# Nanobody replacements against a DUF1566 domain-containing protein

The target was a DUF1566 domain-containing protein from Myxococcota.

Target sequence: MKRLLPRLVLGALAIAMPAAAAAPRDPPQYKFFDKDDPTIKDNFTLLEWDRRALITDATWAVADTSCSFLFGNTGRLPTIKELLTILDEDPHEKFEFGKIVFKMIDQDAFDGAQGTPVDLPYWTSTPAPDGKLWTLDFSTGAMVPKLATEKGNARCVR

Starting nanobody, numbered sequentially rather than by an antibody scheme: QVQLVESGGGLAKPGGSLRLSCVATGTIDGISPMGWYRQAPGKDRELVAEIARRNKTTYADSVKGRFTISRDDAKNAVYLQMSDLKSEDTAVYYCNIYVIQKGGSFLIIDQYWGQGTRVTVSS

Structure prediction before any mutation:
């Protein structure tokens, strides 16, 4: 009884603390601070991606300017190398709007109101030959050079 | 909202020059890419030139080296200097501005158009 009372109090605190602290695990690639957090941290690259303010159907200039408003005005377009780090080369099928949709990105991590549409490739800041800019097509994983006057989507980073 | 007024269109000979002007009035919030589009008869409207933050410019291939876009932030104005004009440059030219604002955790992107100014290139 005397040893049990101090152990019961420590046991209650220790049960709450050791269960949380003692569970060894590898960190997942993507982490949210909470479900309403507008950003995703990539634990592999330490990049921070916007989750909720996807830019769609924009010229390069509009995409670049739009990214500059995010992350407390520190946002930017990713480079092609950075954007490739979120390409999922082993994607899982997902059922949307009555059809199977194929997207080469973690759709649980990048689950904002717009998700990740694949109707257009995604802008980067990386120059391509002939005055073009590299884009990434998340439906195929292909790098596609595009004129800055054409339309694309964008996922902003910092 | 935002109103755009274009001027400077008209008739030009091949190899000639024109300077288009566009002045934006009304409430403008945020950084705004500004640009020029054109629409030839029977064709879709196409982006000709765009100027973004830090005066980053882009041009359609058909006008690169012949047209120059610039702006005057004090006047909320954008300009298109057209040189070495060709008959295929004949079109109605429209001024365009994007107004980009935060809307909570997302962005609001609005696009405004002018009424257009006609450019005709013929001998």

All structures and binding outcomes here were predicted by computer, not measured.

## The target helix and its neighboring loops

Candidate 1 put glutamine in place of Ala52 in CDR2 and serine in place of Tyr98 in CDR3, and was predicted to weaken binding greatly relative to the starting design, the first incumbent. The original residues had rested on target Ala61 and Val62, respectively. No reliable pose emerged, so crowding by glutamine and lost aromatic packing were only possible causes.

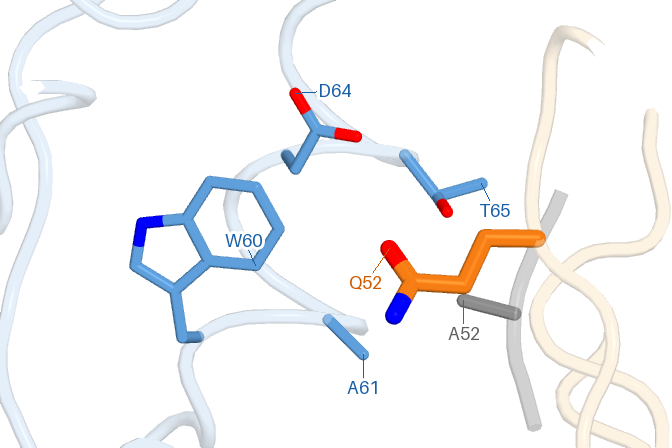
Glutamine (orange) in place of Ala52 (gray), with target Trp60, Ala61, Asp64 and Thr65 in blue. Dashes in these pictures mark polar contacts in a single prediction; the description keeps to bonds found in a majority of the models.

Candidate 2, with asparagine in place of Ile100 and isoleucine in place of Phe106 in CDR3, was predicted to be very harmful. Ile100 had covered target Thr65, Ser66 and Phe69, whereas Phe106 only grazed target Arg52 and Ala53. The complex became uncertain, but a polar amide at the more engaged position seemed the likelier problem.

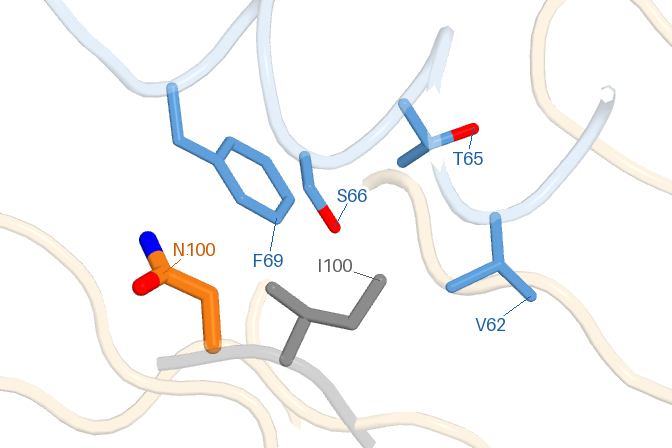
Asparagine in place of Ile100, with target Val62, Thr65, Ser66 and Phe69.

Candidate 3 carried serine in place of Arg53 in CDR2 and leucine in place of Tyr98. Predicted binding weakened sharply. Arg53 had formed a salt bridge with target Asp64 and leaned on target Ser68. Serine could not supply that charge, though the paired replacements and an unresolved pose left the cause open.

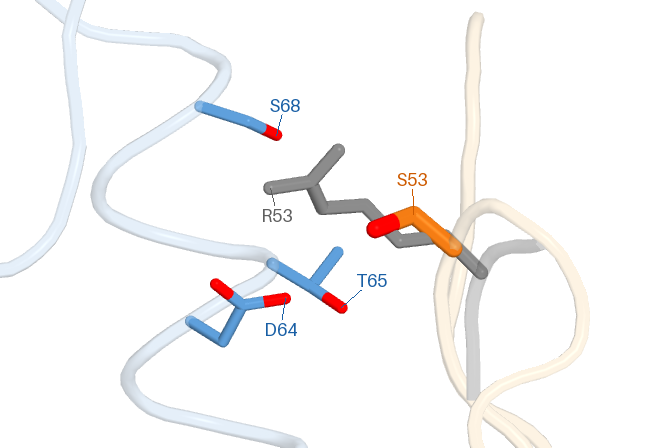
Serine in place of Arg53, with target Asp64, Thr65 and Ser68.

Candidate 4 combined aspartate in place of Glu50 in CDR2 with glutamate in place of Ile100 and arginine in place of Ser105 in CDR3, and was predicted to be severely harmful. Glu50 had hydrogen-bonded to target Thr59, while Ser105 was peripheral. The nanobody could not be placed reliably. Aspartate may have fallen short, or a charge at position 100 may have suited target Phe69 poorly.

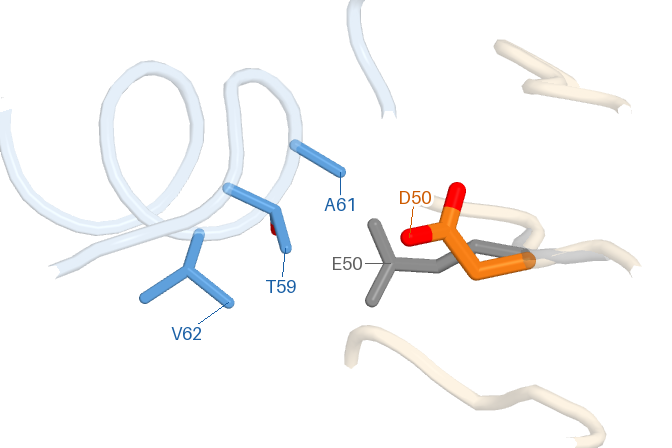
Aspartate in place of Glu50, laid onto the incumbent's pose, with target Thr59, Ala61 and Val62.

Valine in place of Pro33 in CDR1, candidate 5, was predicted to weaken binding. Like proline, valine sat against target Val62 and Thr65. However, binder Ala52 lost its packing against target Ala61, and binder Arg53 traded its salt bridge to target Asp64 for a hydrogen bond to target Ser68 and contact with Phe69. Losing the charge pair plausibly outweighed those gains.

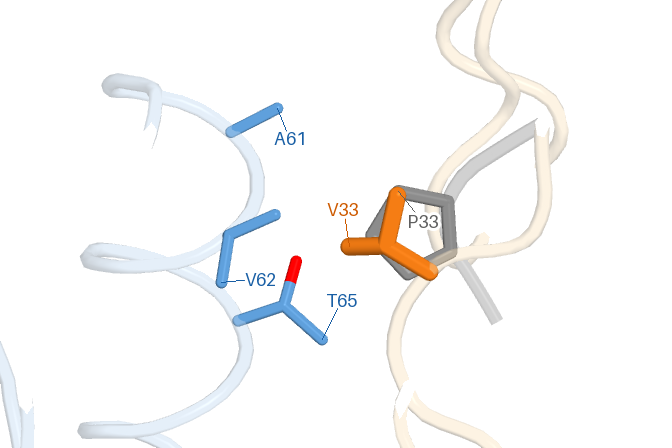
Valine in place of Pro33, with target Ala61, Val62 and Thr65.

Candidate 6 had aspartate in place of Glu50, lysine in place of Arg53 and histidine in place of Tyr98. Together they were predicted to be very harmful. The old side chains had engaged target Thr59, Asp64 and Val62, and no dependable arrangement emerged for the new ones. With both charges preserved, reach and shape may have mattered.

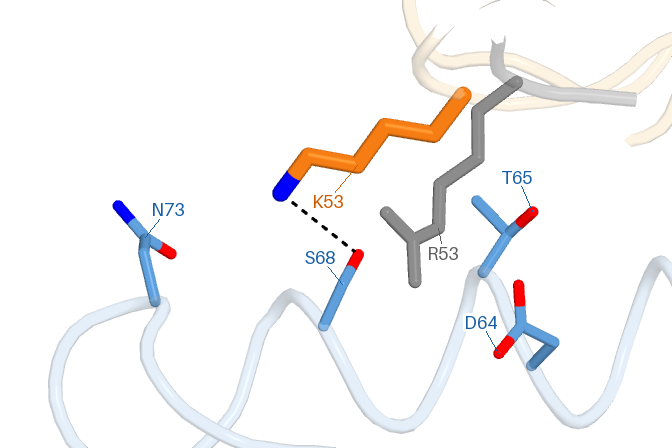
Lysine in place of Arg53, with target Asp64, Thr65, Ser68 and Asn73.

Candidate 7, leucine in place of Phe106, was predicted to be harmless but no improvement. Leucine settled against target Arg52, which phenylalanine had merely brushed, suggesting a tolerant edge position. The replacement was not kept.

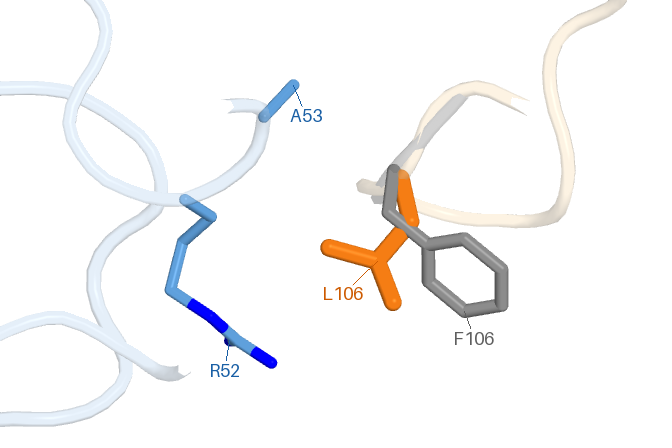
Leucine in place of Phe106, with target Arg52 and Ala53.

Phenylalanine in place of Ile109 in CDR3, candidate 8, was predicted to weaken binding greatly. Isoleucine had fitted against target Val62, and this replacement alone left no credible pose. Being hydrophobic was apparently not enough, perhaps because the ring was too large for the space.

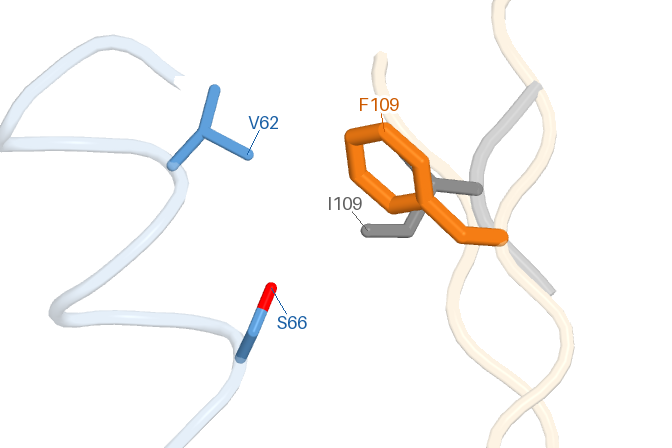
Phenylalanine in place of Ile109, with target Val62 and Ser66.

Candidate 9 brought glutamine in place of Arg53, phenylalanine in place of Tyr98 and threonine in place of Ser105, and predicted binding fell steeply. It removed the charge facing target Asp64 and the hydroxyl from the ring beside target Val62, while adding a methyl group at the periphery. The modelled complex was too uncertain to separate these effects.

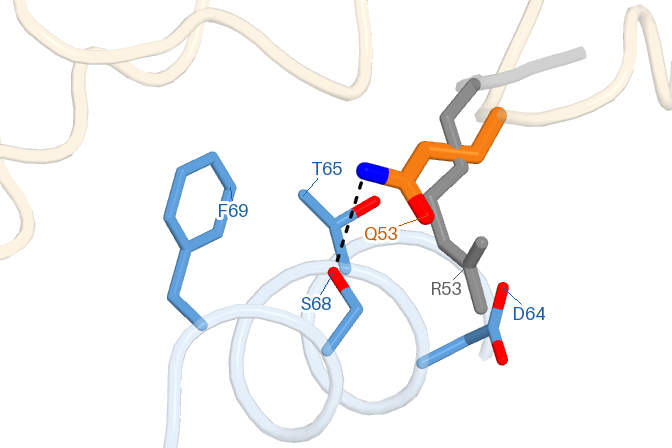
Glutamine in place of Arg53, with target Asp64, Thr65, Ser68 and Phe69.

In candidate 10, glycine in place of Tyr59 in CDR2 and leucine in place of Ile109 were predicted to be highly harmful. Tyr59 had only skimmed target Thr149, but glycine could have loosened the nanobody's backbone, and leucine's different branching could have fitted target Val62 poorly. No trustworthy pose emerged, and the starting design remained the incumbent.

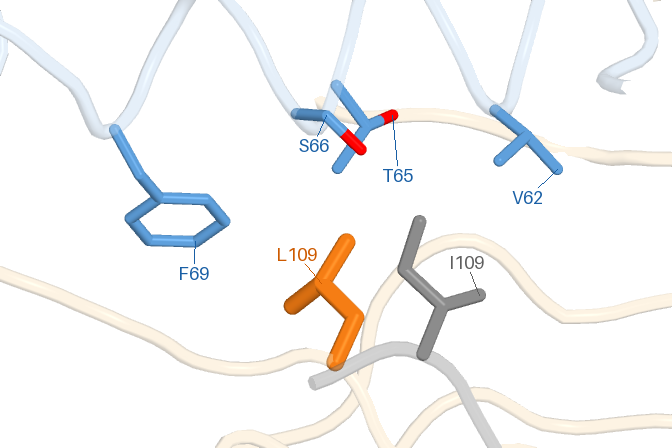
Leucine in place of Ile109, with target Val62, Thr65, Ser66 and Phe69.

## Around target Phe69 and Ala148

Candidate 11 put leucine in place of Lys102 and tyrosine in place of Phe106, both in CDR3. It was predicted to strengthen binding and became the incumbent. Lysine had lain against target Phe69 and hydrogen-bonded to its backbone, whereas leucine only grazed Phe69 and Leu70. Tyrosine lightly touched target Arg52, Ala113 and Gln114, and binder Pro33 gained packing against target Ala61. These contacts did not clearly explain the improvement.

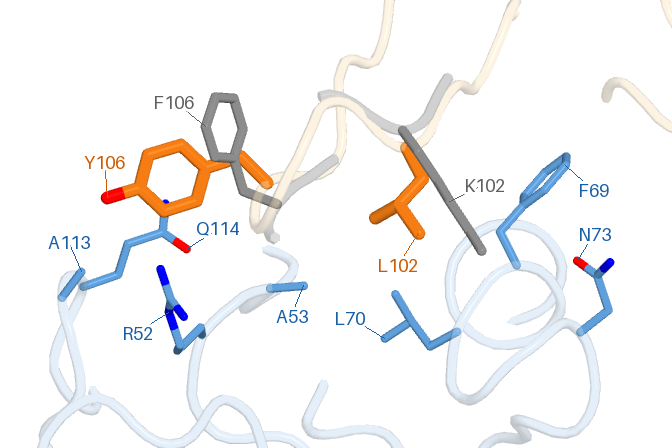
Leucine in place of Lys102 and tyrosine in place of Phe106, with target residues including Arg52, Phe69, Leu70 and Ala113.

Candidate 12, tyrosine in place of Ile31 in CDR1, left predicted binding about the same and was not retained. Packing against target Phe69 gave way to a glancing contact with target Thr65, suggesting that isoleucine's contribution was dispensable.

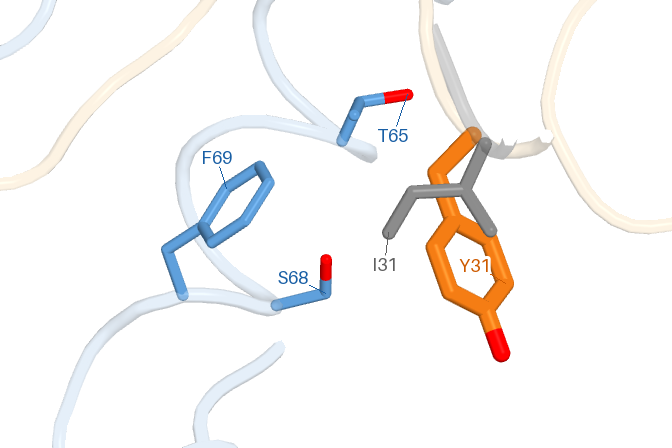
Tyrosine in place of Ile31, with target Thr65, Ser68 and Phe69.

Serine in place of Thr58 in CDR2 was predicted to be helpful, making candidate 13 the incumbent. Both side chains rested on target Ala148, but binder Glu50 gained packing against target Thr59, as did binder Ile100 against target Val62. Removing a methyl group may have let the surfaces settle closer.

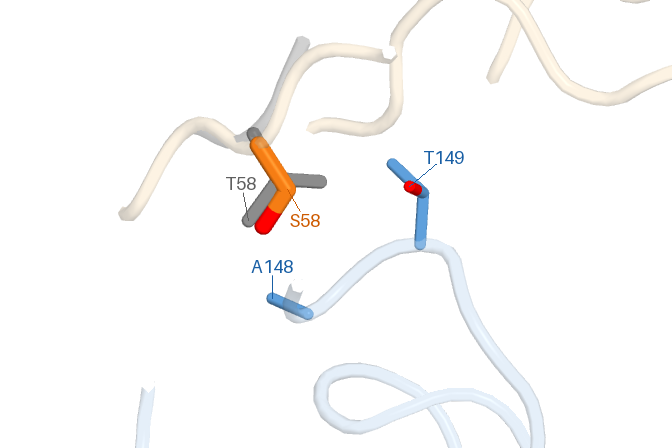
Serine in place of Thr58, with target Ala148 and Thr149.

## The three CDRs along the helix

Candidate 14 combined tyrosine in place of Ile31, valine in place of Pro33 and, in CDR3, leucine in place of Val99. It was predicted to strengthen binding and became the incumbent. Where isoleucine had by then made only light contact, Tyr31 lay across target Thr65, Ser68 and Phe69 and hydrogen-bonded to target Asn73. Val33 kept proline's contacts, and position 99 still had no steady target partner.

As in candidate 5, binder Ala52 lost its packing and Arg53 its salt bridge, but here binder Lys56 paired with target Asp64. That compensation may have helped. Neither CDR1 replacement had improved an earlier incumbent alone, so the benefit seemed to depend on the combination, on Leu99 or on the changed background.

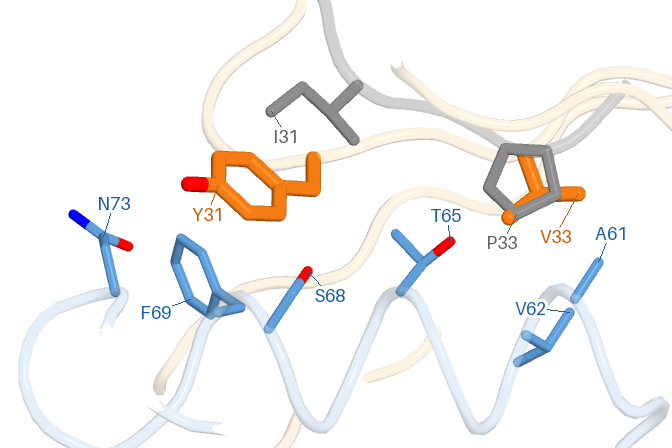
Valine in place of Pro33 and tyrosine in place of Ile31, with target Ala61, Val62, Thr65, Ser68, Phe69 and Asn73.

Candidate 15, with threonine in place of Ala52, tryptophan in place of Gln101 and glycine in place of Ser105, was predicted to be neutral. Threonine met target Ala61, glycine's backbone hydrogen-bonded to target Arg52, and tryptophan, like glutamine, scarcely reached target Phe69. Binder Lys56 also gained contact with target Trp60. The additions brought no evident advantage, and the incumbent stayed.

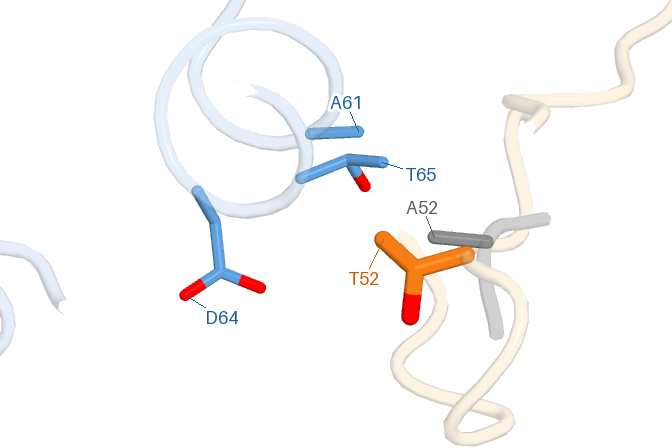
Threonine in place of Ala52, with target Ala61, Asp64 and Thr65.

In candidate 16, asparagine in place of Ser32 in CDR1 and glycine in place of Asn55 in CDR2 were predicted to be harmless, without benefit, and were not kept. Position 32 still only brushed target Thr65 and position 55 had no steady contact, which probably explained their tolerance.

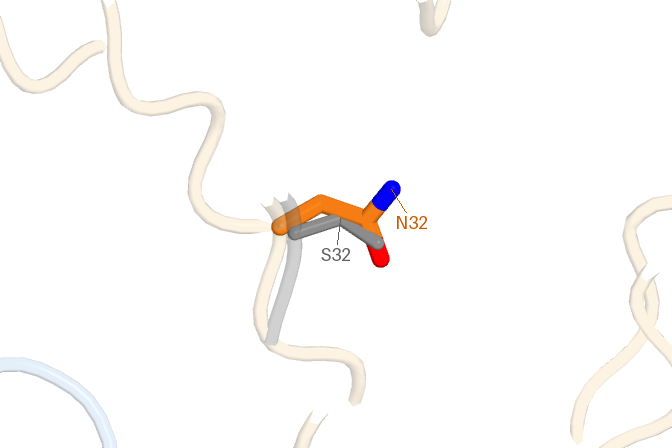
Asparagine in place of Ser32, with no target residue close enough to be drawn.

Candidate 17 had glutamine in place of Ser58, leucine in place of Tyr98 and valine in place of Leu107. The set was predicted to weaken binding greatly and was discarded. Glutamine rested on target Ala148, but Leu98 hardly reached target Val62, and Val107 kept target Ile55 and Leu70 while losing Ser66. Binder Ile100 and Ile109 also lost packing against target Phe69 and Val62, respectively. The smaller CDR3 side chains may have undermined a shared hydrophobic surface.

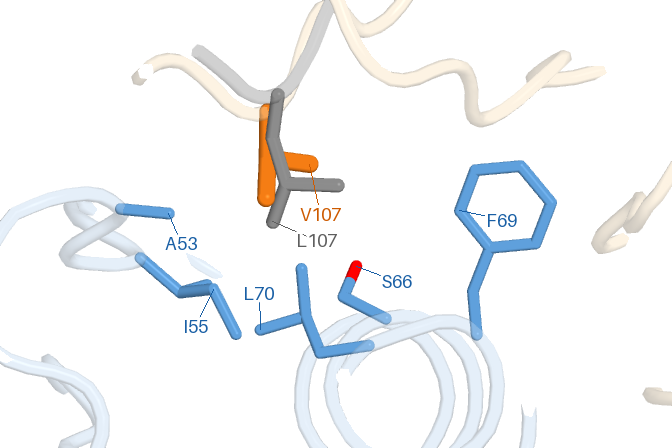
Valine in place of Leu107, with target Ala53, Ile55, Ser66, Phe69 and Leu70.

## The whole interface

Candidate 14 was the best design overall, predicted to bind far more strongly than the start. It carried the replacements Tyr31, Val33, Ser58, Leu99, Leu102 and Tyr106.

Final sequence: QVQLVESGGGLAKPGGSLRLSCVATGTIDGYSVMGWYRQAPGKDRELVAEIARRNKTSYADSVKGRFTISRDDAKNAVYLQMSDLKSEDTAVYYCNIYLIQLGGSYLIIDQYWGQGTRVTVSS

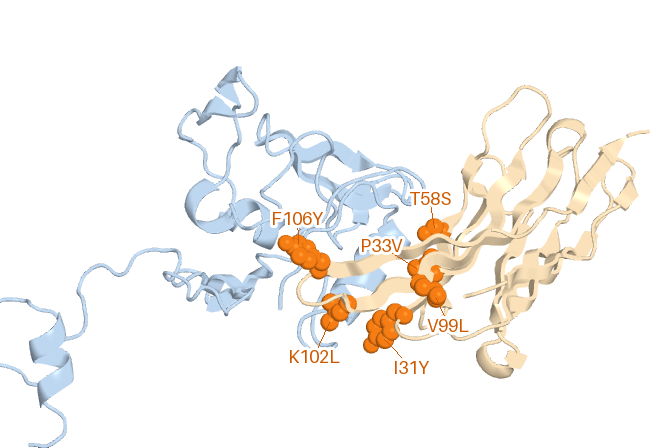
The final complex, with the target pale blue, the nanobody pale orange and side chains differing from the start as orange spheres.

The predictions favored a closely fitted hydrophobic surface over the target helix: binder Tyr98 and Ile109 against target Val62, binder Ile100 across target Thr65, Ser66 and Phe69, and binder Leu107 against target Ile55, Ser66 and Leu70. Around it, they favored binder Glu50 reaching target Thr59, a positive side chain for target Asp64, and a small serine at binder position 58. Binder Tyr31 with Val33 and Leu99, and Leu102 with Tyr106, were supported only as groups.

The clearest thing to avoid was phenylalanine at binder position 109, followed by valine at 33 on its own. The predictions also disfavored every candidate that replaced Tyr98 or Arg53, shortened Glu50 or made position 100 polar, although none of those changes was tested alone.